# Designing an Antibody Fv Against a DUF3861 Protein

The starting design is an antibody Fv that sits across the strands and a neighboring loop of its target, a DUF3861 domain-containing protein from Hyphomicrobiales.

Target sequence: MPHAYAIEVTDISPRTDDRVGPSYDFTFTNHDDLNEIVARFQRRDLFDHNESKAFVTGLKLLGGVMLNHRAEPLFAEFAPAFKQFMKTLKSGAKPQEAQA

Starting design: VH: DVQLQESGPSLVKPSQTLSLTCSVTGDDIALQKSSWIRKFPGNRLEYMGYVLTVRIKHYNPSLKSRISITRDTSKNQYYLDLNSVTTEDTATYYCANNELKYWGQGTLVTVSA VL: DIVLTQSPATLSVTPGNSVSLSCRASQSILESLHWYQQKSHESPRLLIKAASIRESGIPSRFSGSGSGTDFTLSINSVETEDFGMYFCQQDYYKPYTFGGGTKLEIK

A model of the two together, with the target as the first chain:
């Protein structure tokens, strides 16, 4: 079941004036439930909560673009390495990590 | 083939609410920014605002709390409500989609007593 | 708000000649500057996105350049169908804003 997400990135760096920084936003679709994946990944306790959200979200955004553009030369040398990285990452999710 | 079409009244009295509809074909508005732009007499353009989701929407502060942009994704339509209009709101109103690549034909709305 | 100042307000040109239209931002907007053409009784038409990227279907005589605060739209060998209004628009800072426009007219 496909999911649709919206992402807004706002620069919140300190400024000498009191204005809000620049921002951009976009939509992204994925077959995965990202909220569920983030929750499952956080139970592995590899990174803090903000880092875990950033990590999972970044992987899914990058992977989604690569999947939509399989023939793009930019990805030719990277795609095998990324696939192996994802395989390694998923192998750390043991079946017995599921809750009782 | 993406098409946008504005519909609504061409004449509105001061203090009333201006309500317009944008009907979209050839694209899914749920995945795009739903924008309204207006052109005043004298060729000045104003970006009124957009909605990406019910929680991500940005309105021009010049319109304060008078503006509301809503949508019905099941009808692939979105709407402009502009409250408490004055003659200064007389303009041609455009709906636009996909980072302003696709525009409707525009509808002239005159605010007059 | 980011003010986009377009100059000149009106530019008269004989078809066949080349022109440059200026858009200046009140502060840096990187390359988040887009150019639109609007002919009489028509909707705006996207010409150039991200300062220099020509939209699909736009003739090669249109080109854009610039970054930061100073931007230029160039039209080589103006044709009779090119007369009309030209607007720049920024989407780096909210609210998004348009320039005041340049009217390109026959000399």

Numbering runs sequentially along each chain rather than following an antibody scheme. All structures here, and all gains and losses in binding, are computational estimates rather than measurements.

The heavy chain covers the strands. In CDR-H1, the Leu31 backbone hydrogen-bonds to target Thr27, and Lys33 forms a salt bridge with target Asp25. In CDR-H2, Tyr50 hydrogen-bonds to and rests on that aspartate, Leu52 lies over target Asp25, Phe26 and Thr27, Ile56 meets target Ala6 and Glu8, and His58 hydrogen-bonds to target Glu8.

The light chain faces the loop. Its CDR-L1 Gln27 hydrogen-bonds to target Arg19. In CDR-L3, Tyr92 touches target Pro22, Tyr93 lies against target Gly21 and Pro22 and hydrogen-bonds to target Arg15, and Lys94 hydrogen-bonds to target Ser23.

Each step alters the reference, meaning the best design so far, and its changes carry forward only if the result replaces the reference.

## Step 1

Problem: What follows from heavy-chain Tyr50→Ile and Leu52→Tyr?

Solution: Predicted binding is much weaker. No reliable pose emerges, so the new contacts are unknown. Isoleucine cannot supply the old hydrogen bond to target Asp25, and tyrosine may crowd the strand at position 52.

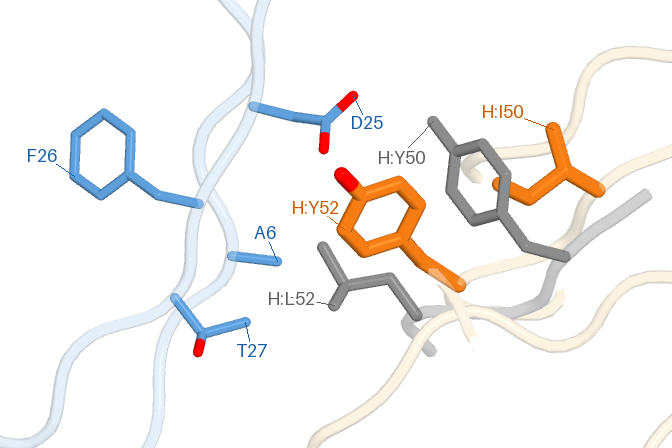
Heavy-chain Tyr50→Ile and Leu52→Tyr near target Ala6, Asp25, Phe26 and Thr27, with old side chains gray, new ones orange and target residues blue. Only one of the repeated predictions is pictured each time, with dashes for its possible hydrogen bonds; a bond that most other predictions lack is treated as absent in the text.

## Step 2

Problem: How do heavy-chain Tyr50→Leu and light-chain Tyr92→Trp fare?

Solution: The design is predicted to bind worse. Its placement is again uncertain. Leucine lacks the hydroxyl that suits target Asp25, though the larger ring replacing the tyrosine at target Pro22 could also contribute.

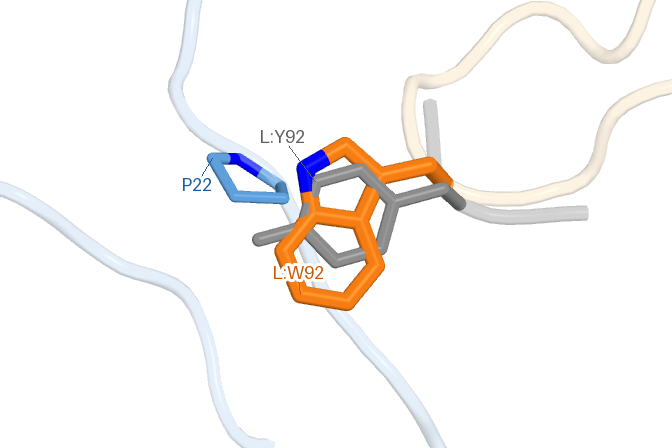
Light-chain Tyr92→Trp beside target Pro22.

## Step 3

Problem: What about heavy-chain Leu52→Arg and Ile56→Tyr with light-chain Lys94→Gln?

Solution: This variant underperforms badly in silico. Without a trustworthy pose, we can only suspect that larger side chains fit poorly where leucine and isoleucine lay against the strands.

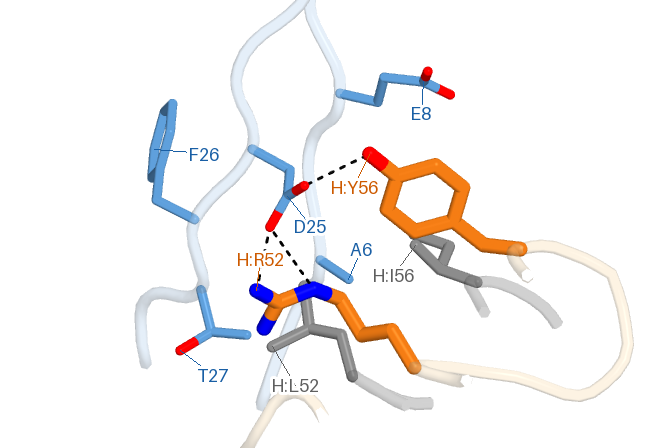
Heavy-chain Leu52→Arg and Ile56→Tyr near target Ala6, Glu8, Asp25 and Thr27.

## Step 4

Problem: What do heavy-chain Leu31→Gln and light-chain Tyr92→Ala do?

Solution: The modelled interaction gets weaker. Glutamine only grazes target Thr27, without the former backbone hydrogen bond. Alanine gains a backbone hydrogen bond with target Ser23 but gives up target Pro22, whose ring is a natural partner for an aromatic side chain.

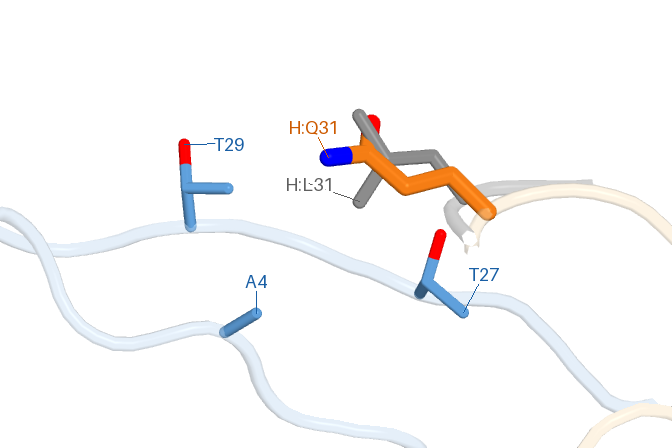
Heavy-chain Leu31→Gln near target Ala4, Thr27 and Thr29.

## Step 5

Problem: How does the design respond to heavy-chain Ala30→Leu and Leu31→Met?

Solution: It is predicted to bind better and becomes the reference. Met31 keeps the backbone hydrogen bond and now lies along target Thr27, Phe28 and Thr29, plausibly because a flexible, unbranched side chain can follow the strand. Light-chain Lys94 also reaches the target Ser23 backbone. Position 30 has no stable contact before or after, although its contribution is not tested separately.

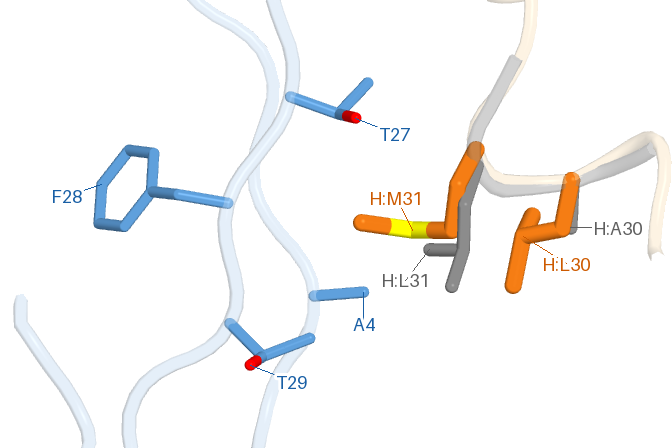
Heavy-chain Ala30→Leu and Leu31→Met near target Thr27, Phe28 and Thr29.

## Step 6

Problem: What happens with heavy-chain Tyr50→His and Ile56→Asp?

Solution: The pair is computed to be strongly unfavorable. Histidine loses the tyrosine's hold on target Asp25. Aspartate replaces nonpolar packing with a negative charge near target Glu8, while heavy-chain Glu99 comes close to target Asp25. Repulsion is a likely cost.

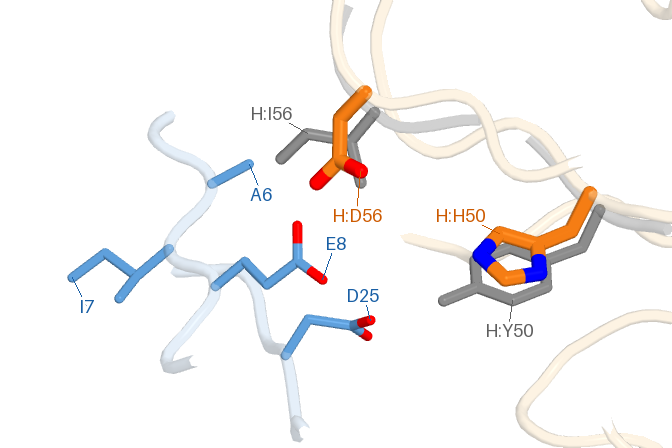
Heavy-chain Tyr50→His and Ile56→Asp near target Glu8 and Asp25.

## Step 7

Problem: What comes of heavy-chain Leu52→Ile and light-chain Tyr92→Met?

Solution: Predicted binding is weaker. Isoleucine keeps target Asp25 but loses Phe26 and Thr27, suggesting that the position of the branch matters. Methionine still touches target Pro22 and adds a backbone hydrogen bond with target Ser23.

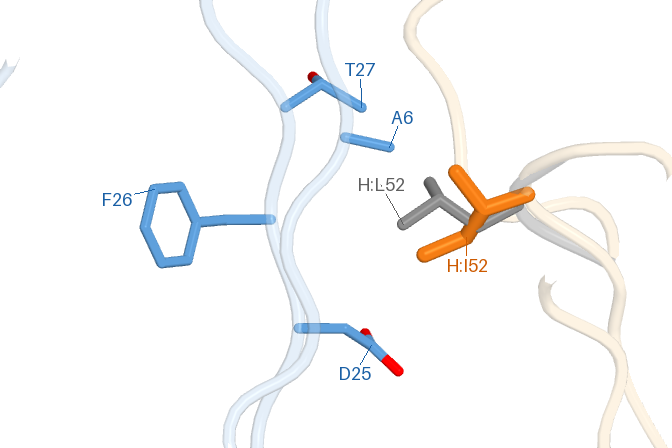
Heavy-chain Leu52→Ile near target Asp25, Phe26 and Thr27.

## Step 8

Problem: Where do heavy-chain Lys33→Arg and light-chain Gln27→Asp lead?

Solution: The variant outperforms the reference in silico and replaces it. Arginine keeps the salt bridge to target Asp25, and its broad guanidinium group allows an added hydrogen bond to that residue's backbone. Where glutamine only brushed the loop, aspartate forms a salt bridge with target Arg19, which light-chain Tyr93 now also touches. Both changes complement target charges, so either may help.

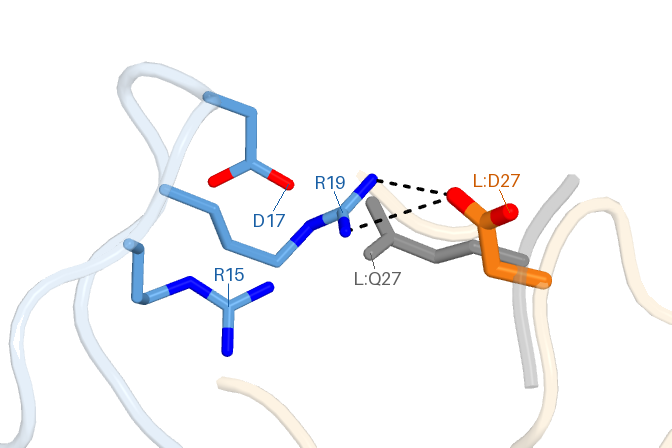
Light-chain Gln27→Asp near target Arg15, Asp17 and Arg19.

## Step 9

Problem: What is the effect of heavy-chain Met31→Gln and Thr53→Tyr?

Solution: The modelled interaction gets far weaker. Glutamine holds target Thr27 but loses Phe28 and Thr29, perhaps because a polar amide suits this patch poorly. Tyrosine in CDR-H2, like the threonine before it, only skims target Ala6.

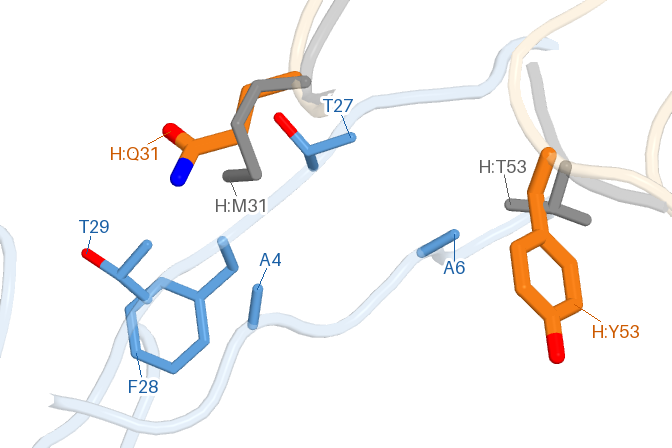
Heavy-chain Met31→Gln and Thr53→Tyr near target Ala6, Thr27, Phe28 and Thr29.

## Step 10

Problem: How does heavy-chain Tyr50→Trp fare alongside light-chain Tyr92→Leu and Tyr93→Asn?

Solution: The design is predicted to bind much worse. Tryptophan loses the hydrogen bond and packing at target Asp25, and heavy-chain His58 releases target Glu8. Leucine keeps target Pro22, but the small asparagine abandons nearly all the loop surface that Tyr93 covered. Both chains thus lose contact.

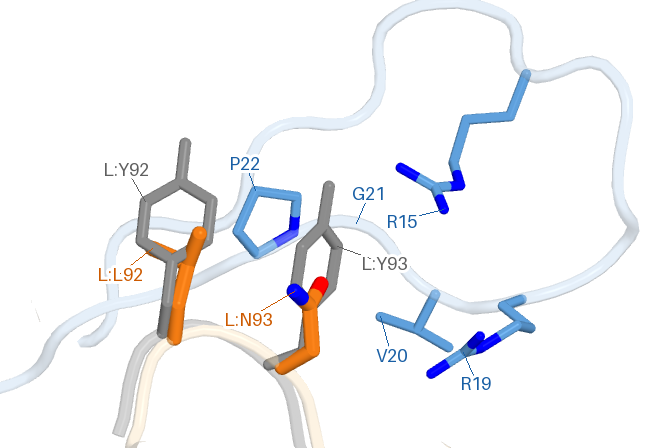
Light-chain Tyr92→Leu and Tyr93→Asn near target Arg15, Arg19, Gly21 and Pro22.

## Step 11

Problem: What do heavy-chain Arg33→Ser and light-chain Tyr92→Asp bring?

Solution: These changes are computed to be unfavorable. Short, neutral serine loses the salt bridge and hydrogen bond to target Asp25. Aspartate trades packing against target Pro22 for a backbone hydrogen bond with target Ser23, which apparently does not compensate.

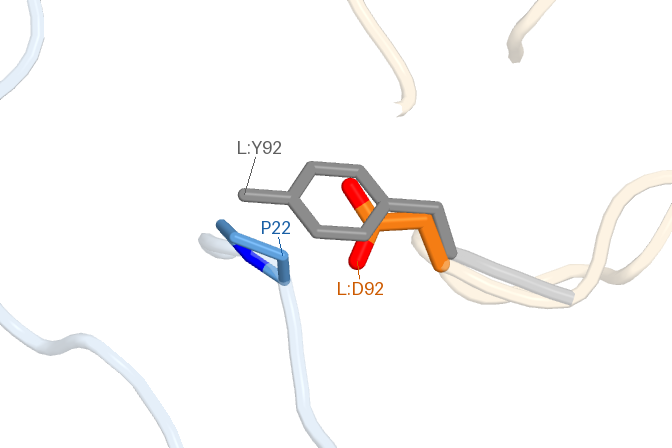
Light-chain Tyr92→Asp beside target Pro22.

## Step 12

Problem: What follows from heavy-chain Arg33→Met, Leu52→Phe and Ile56→Leu?

Solution: Predicted binding is far weaker. Phenylalanine preserves the contacts at position 52, and Leu56 keeps target Ala6 and Glu8. However, Met33, Leu56 and the packing of heavy-chain Tyr50 all come away from target Asp25. Light-chain Lys94 gains salt bridges to target Glu8 and Asp25, but these seem a poor substitute.

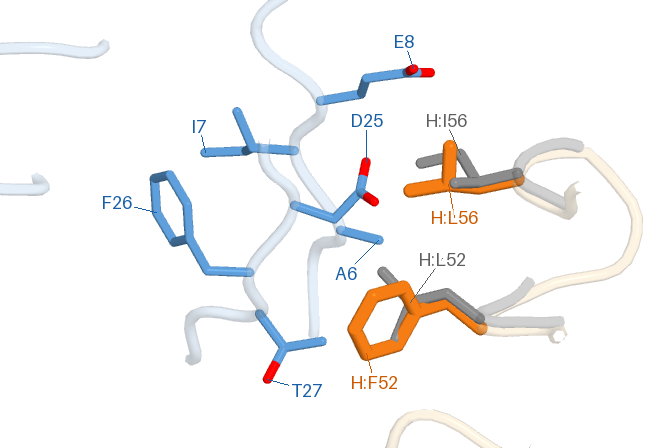
Heavy-chain Leu52→Phe and Ile56→Leu near target Ala6, Glu8, Asp25 and Thr27.

## Step 13

Problem: What if heavy-chain Met31→Leu and Arg33→Lys accompany light-chain Asp27→Gln?

Solution: The combination underperforms in silico. Leucine retains only its backbone hydrogen bond to target Thr27, lysine keeps the salt bridge but misses the target Asp25 backbone, and glutamine offers target Arg19 a hydrogen bond in place of a charge pair. Any of these could contribute.

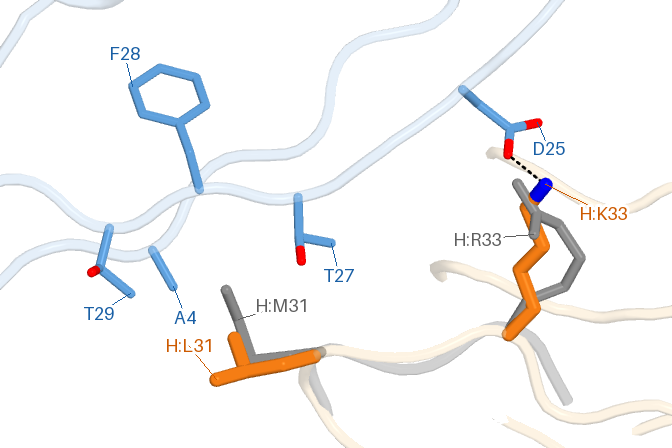
Heavy-chain Met31→Leu and Arg33→Lys near target Asp25, Thr27, Phe28 and Thr29.

## Step 14

Problem: How do heavy-chain Leu52→His and His58→Asn compare with the reference?

Solution: The modelled interaction gets much weaker. His52 keeps the packing and adds a hydrogen bond to target Asp25, but the shorter Asn58 no longer reaches target Glu8. Heavy-chain Ile56 also leaves that glutamate, and heavy-chain Arg33 loses its bond to the target Asp25 backbone. These losses seem to outweigh new salt bridges from light-chain Lys94.

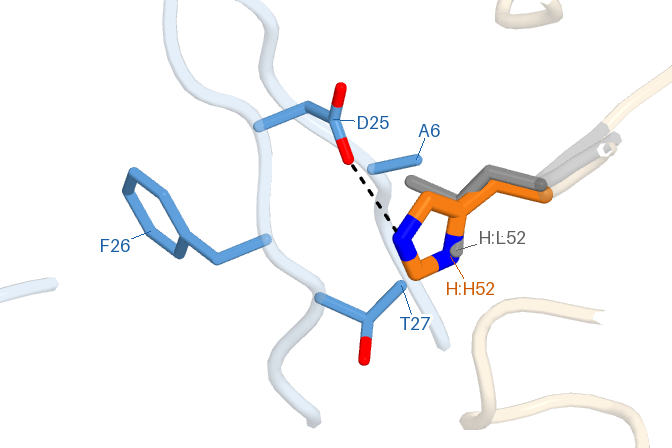
Heavy-chain Leu52→His near target Asp25, Phe26 and Thr27.

## Step 15

Problem: What results from heavy-chain Asp28→Ser and Met31→Leu with light-chain Asp27→Gln?

Solution: The variant is predicted to bind worse. Position 28 makes no lasting contact either way. Leucine misses target Phe28, and glutamine merely rests against target Arg19. Since heavy-chain Arg33 stays, arginine alone evidently does not preserve the earlier gains.

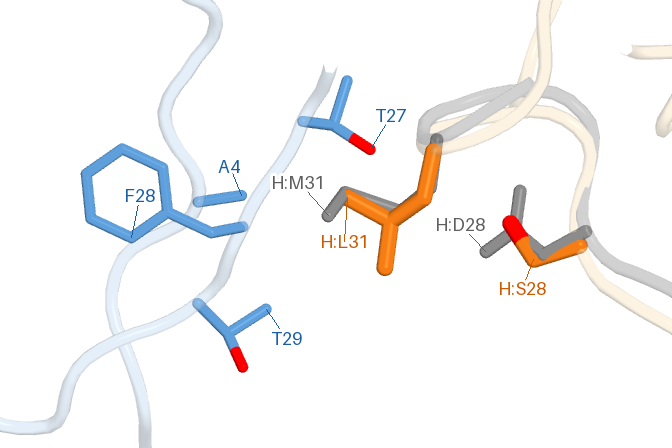
Heavy-chain Asp28→Ser and Met31→Leu near target Thr27, Phe28 and Thr29.

## Step 16

Problem: What happens with heavy-chain Val54→Pro and light-chain Ser52→Glu and Tyr93→Trp?

Solution: Predicted binding is stronger, and this design becomes the reference. Tryptophan covers target Arg15, Arg19, Gly21 and Pro22 as tyrosine did, but drops the hydrogen bond to Arg15. Heavy-chain Arg33 also loses its bond to the target backbone, and the other changed positions, in CDR-H2 and CDR-L2, have no stable contact. The contacts do not explain the gain, though a broader ring may suit the arginines and proline.

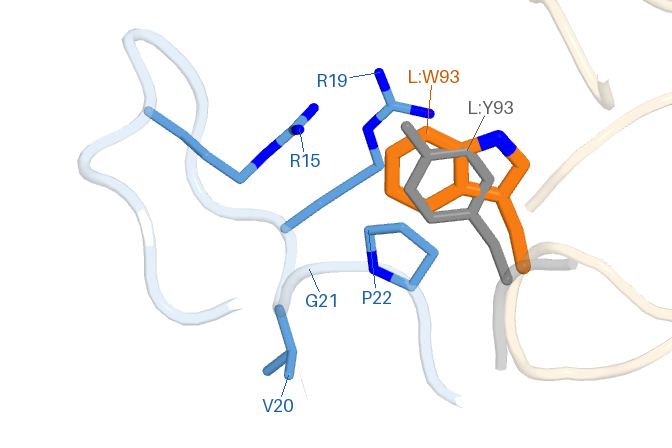
Light-chain Tyr93→Trp near target Arg15, Arg19, Gly21 and Pro22.

## Step 17

Problem: How does heavy-chain Met31→Leu fare with light-chain Asp27→Gln and Trp93→Tyr?

Solution: The set is computed to be unfavorable. Leucine keeps its backbone bond and target Thr29 but loses packing against target Ala4, Thr27 and Phe28. Glutamine gives up the salt bridge to target Arg19. Tyrosine regains the hydrogen bond to target Arg15 but no longer lies against either arginine, suggesting that coverage matters more than this bond.

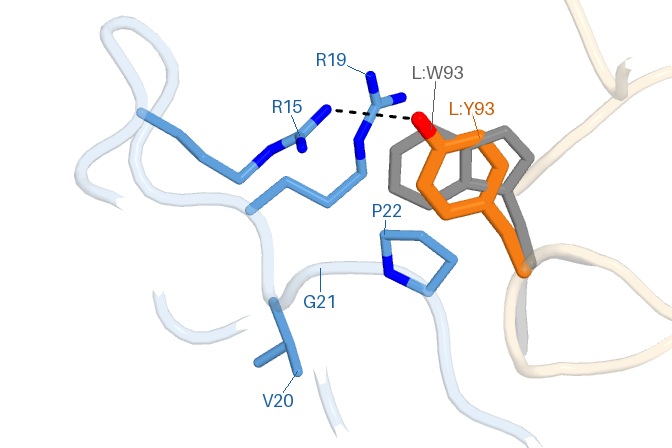
Light-chain Trp93→Tyr near target Arg15, Arg19, Gly21 and Pro22.

## What This Target Wants

The best design comes from step 16. It has a confidently modelled interface and is predicted to bind far better than the start. It carries heavy-chain Ala30→Leu, Leu31→Met, Lys33→Arg and Val54→Pro, with light-chain Gln27→Asp, Ser52→Glu and Tyr93→Trp.

Final design: VH: DVQLQESGPSLVKPSQTLSLTCSVTGDDILMQRSSWIRKFPGNRLEYMGYVLTPRIKHYNPSLKSRISITRDTSKNQYYLDLNSVTTEDTATYYCANNELKYWGQGTLVTVSA VL: DIVLTQSPATLSVTPGNSVSLSCRASDSILESLHWYQQKSHESPRLLIKAAEIRESGIPSRFSGSGSGTDFTLSINSVETEDFGMYFCQQDYWKPYTFGGGTKLEIK

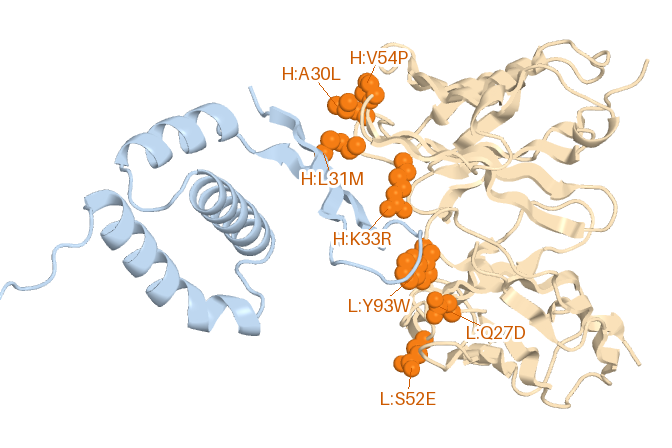
The final complex, with the target pale blue, the binder pale orange and side chains that differ from the start as orange spheres.

Because changes always come in groups, individual preferences are inferences. On the heavy chain, the predictions favor a flexible, nonpolar Met31 along target Thr27 to Thr29, and a positive Arg33 with a hydrogen-bonding Tyr50 at target Asp25. They favor keeping the aliphatic Leu52 and Ile56 against the strands, and His58 as a partner for target Glu8.

On the light chain, they favor an acidic Asp27 opposite target Arg19, Tyr92 against target Pro22, a broad aromatic Trp93 over the loop, and Lys94 hydrogen-bonded to target Ser23.

The predictions argue against replacing heavy-chain Tyr50 or Leu52, removing the charge at heavy-chain position 33, placing an acid near target Glu8, or trading close packing for an extra polar bond.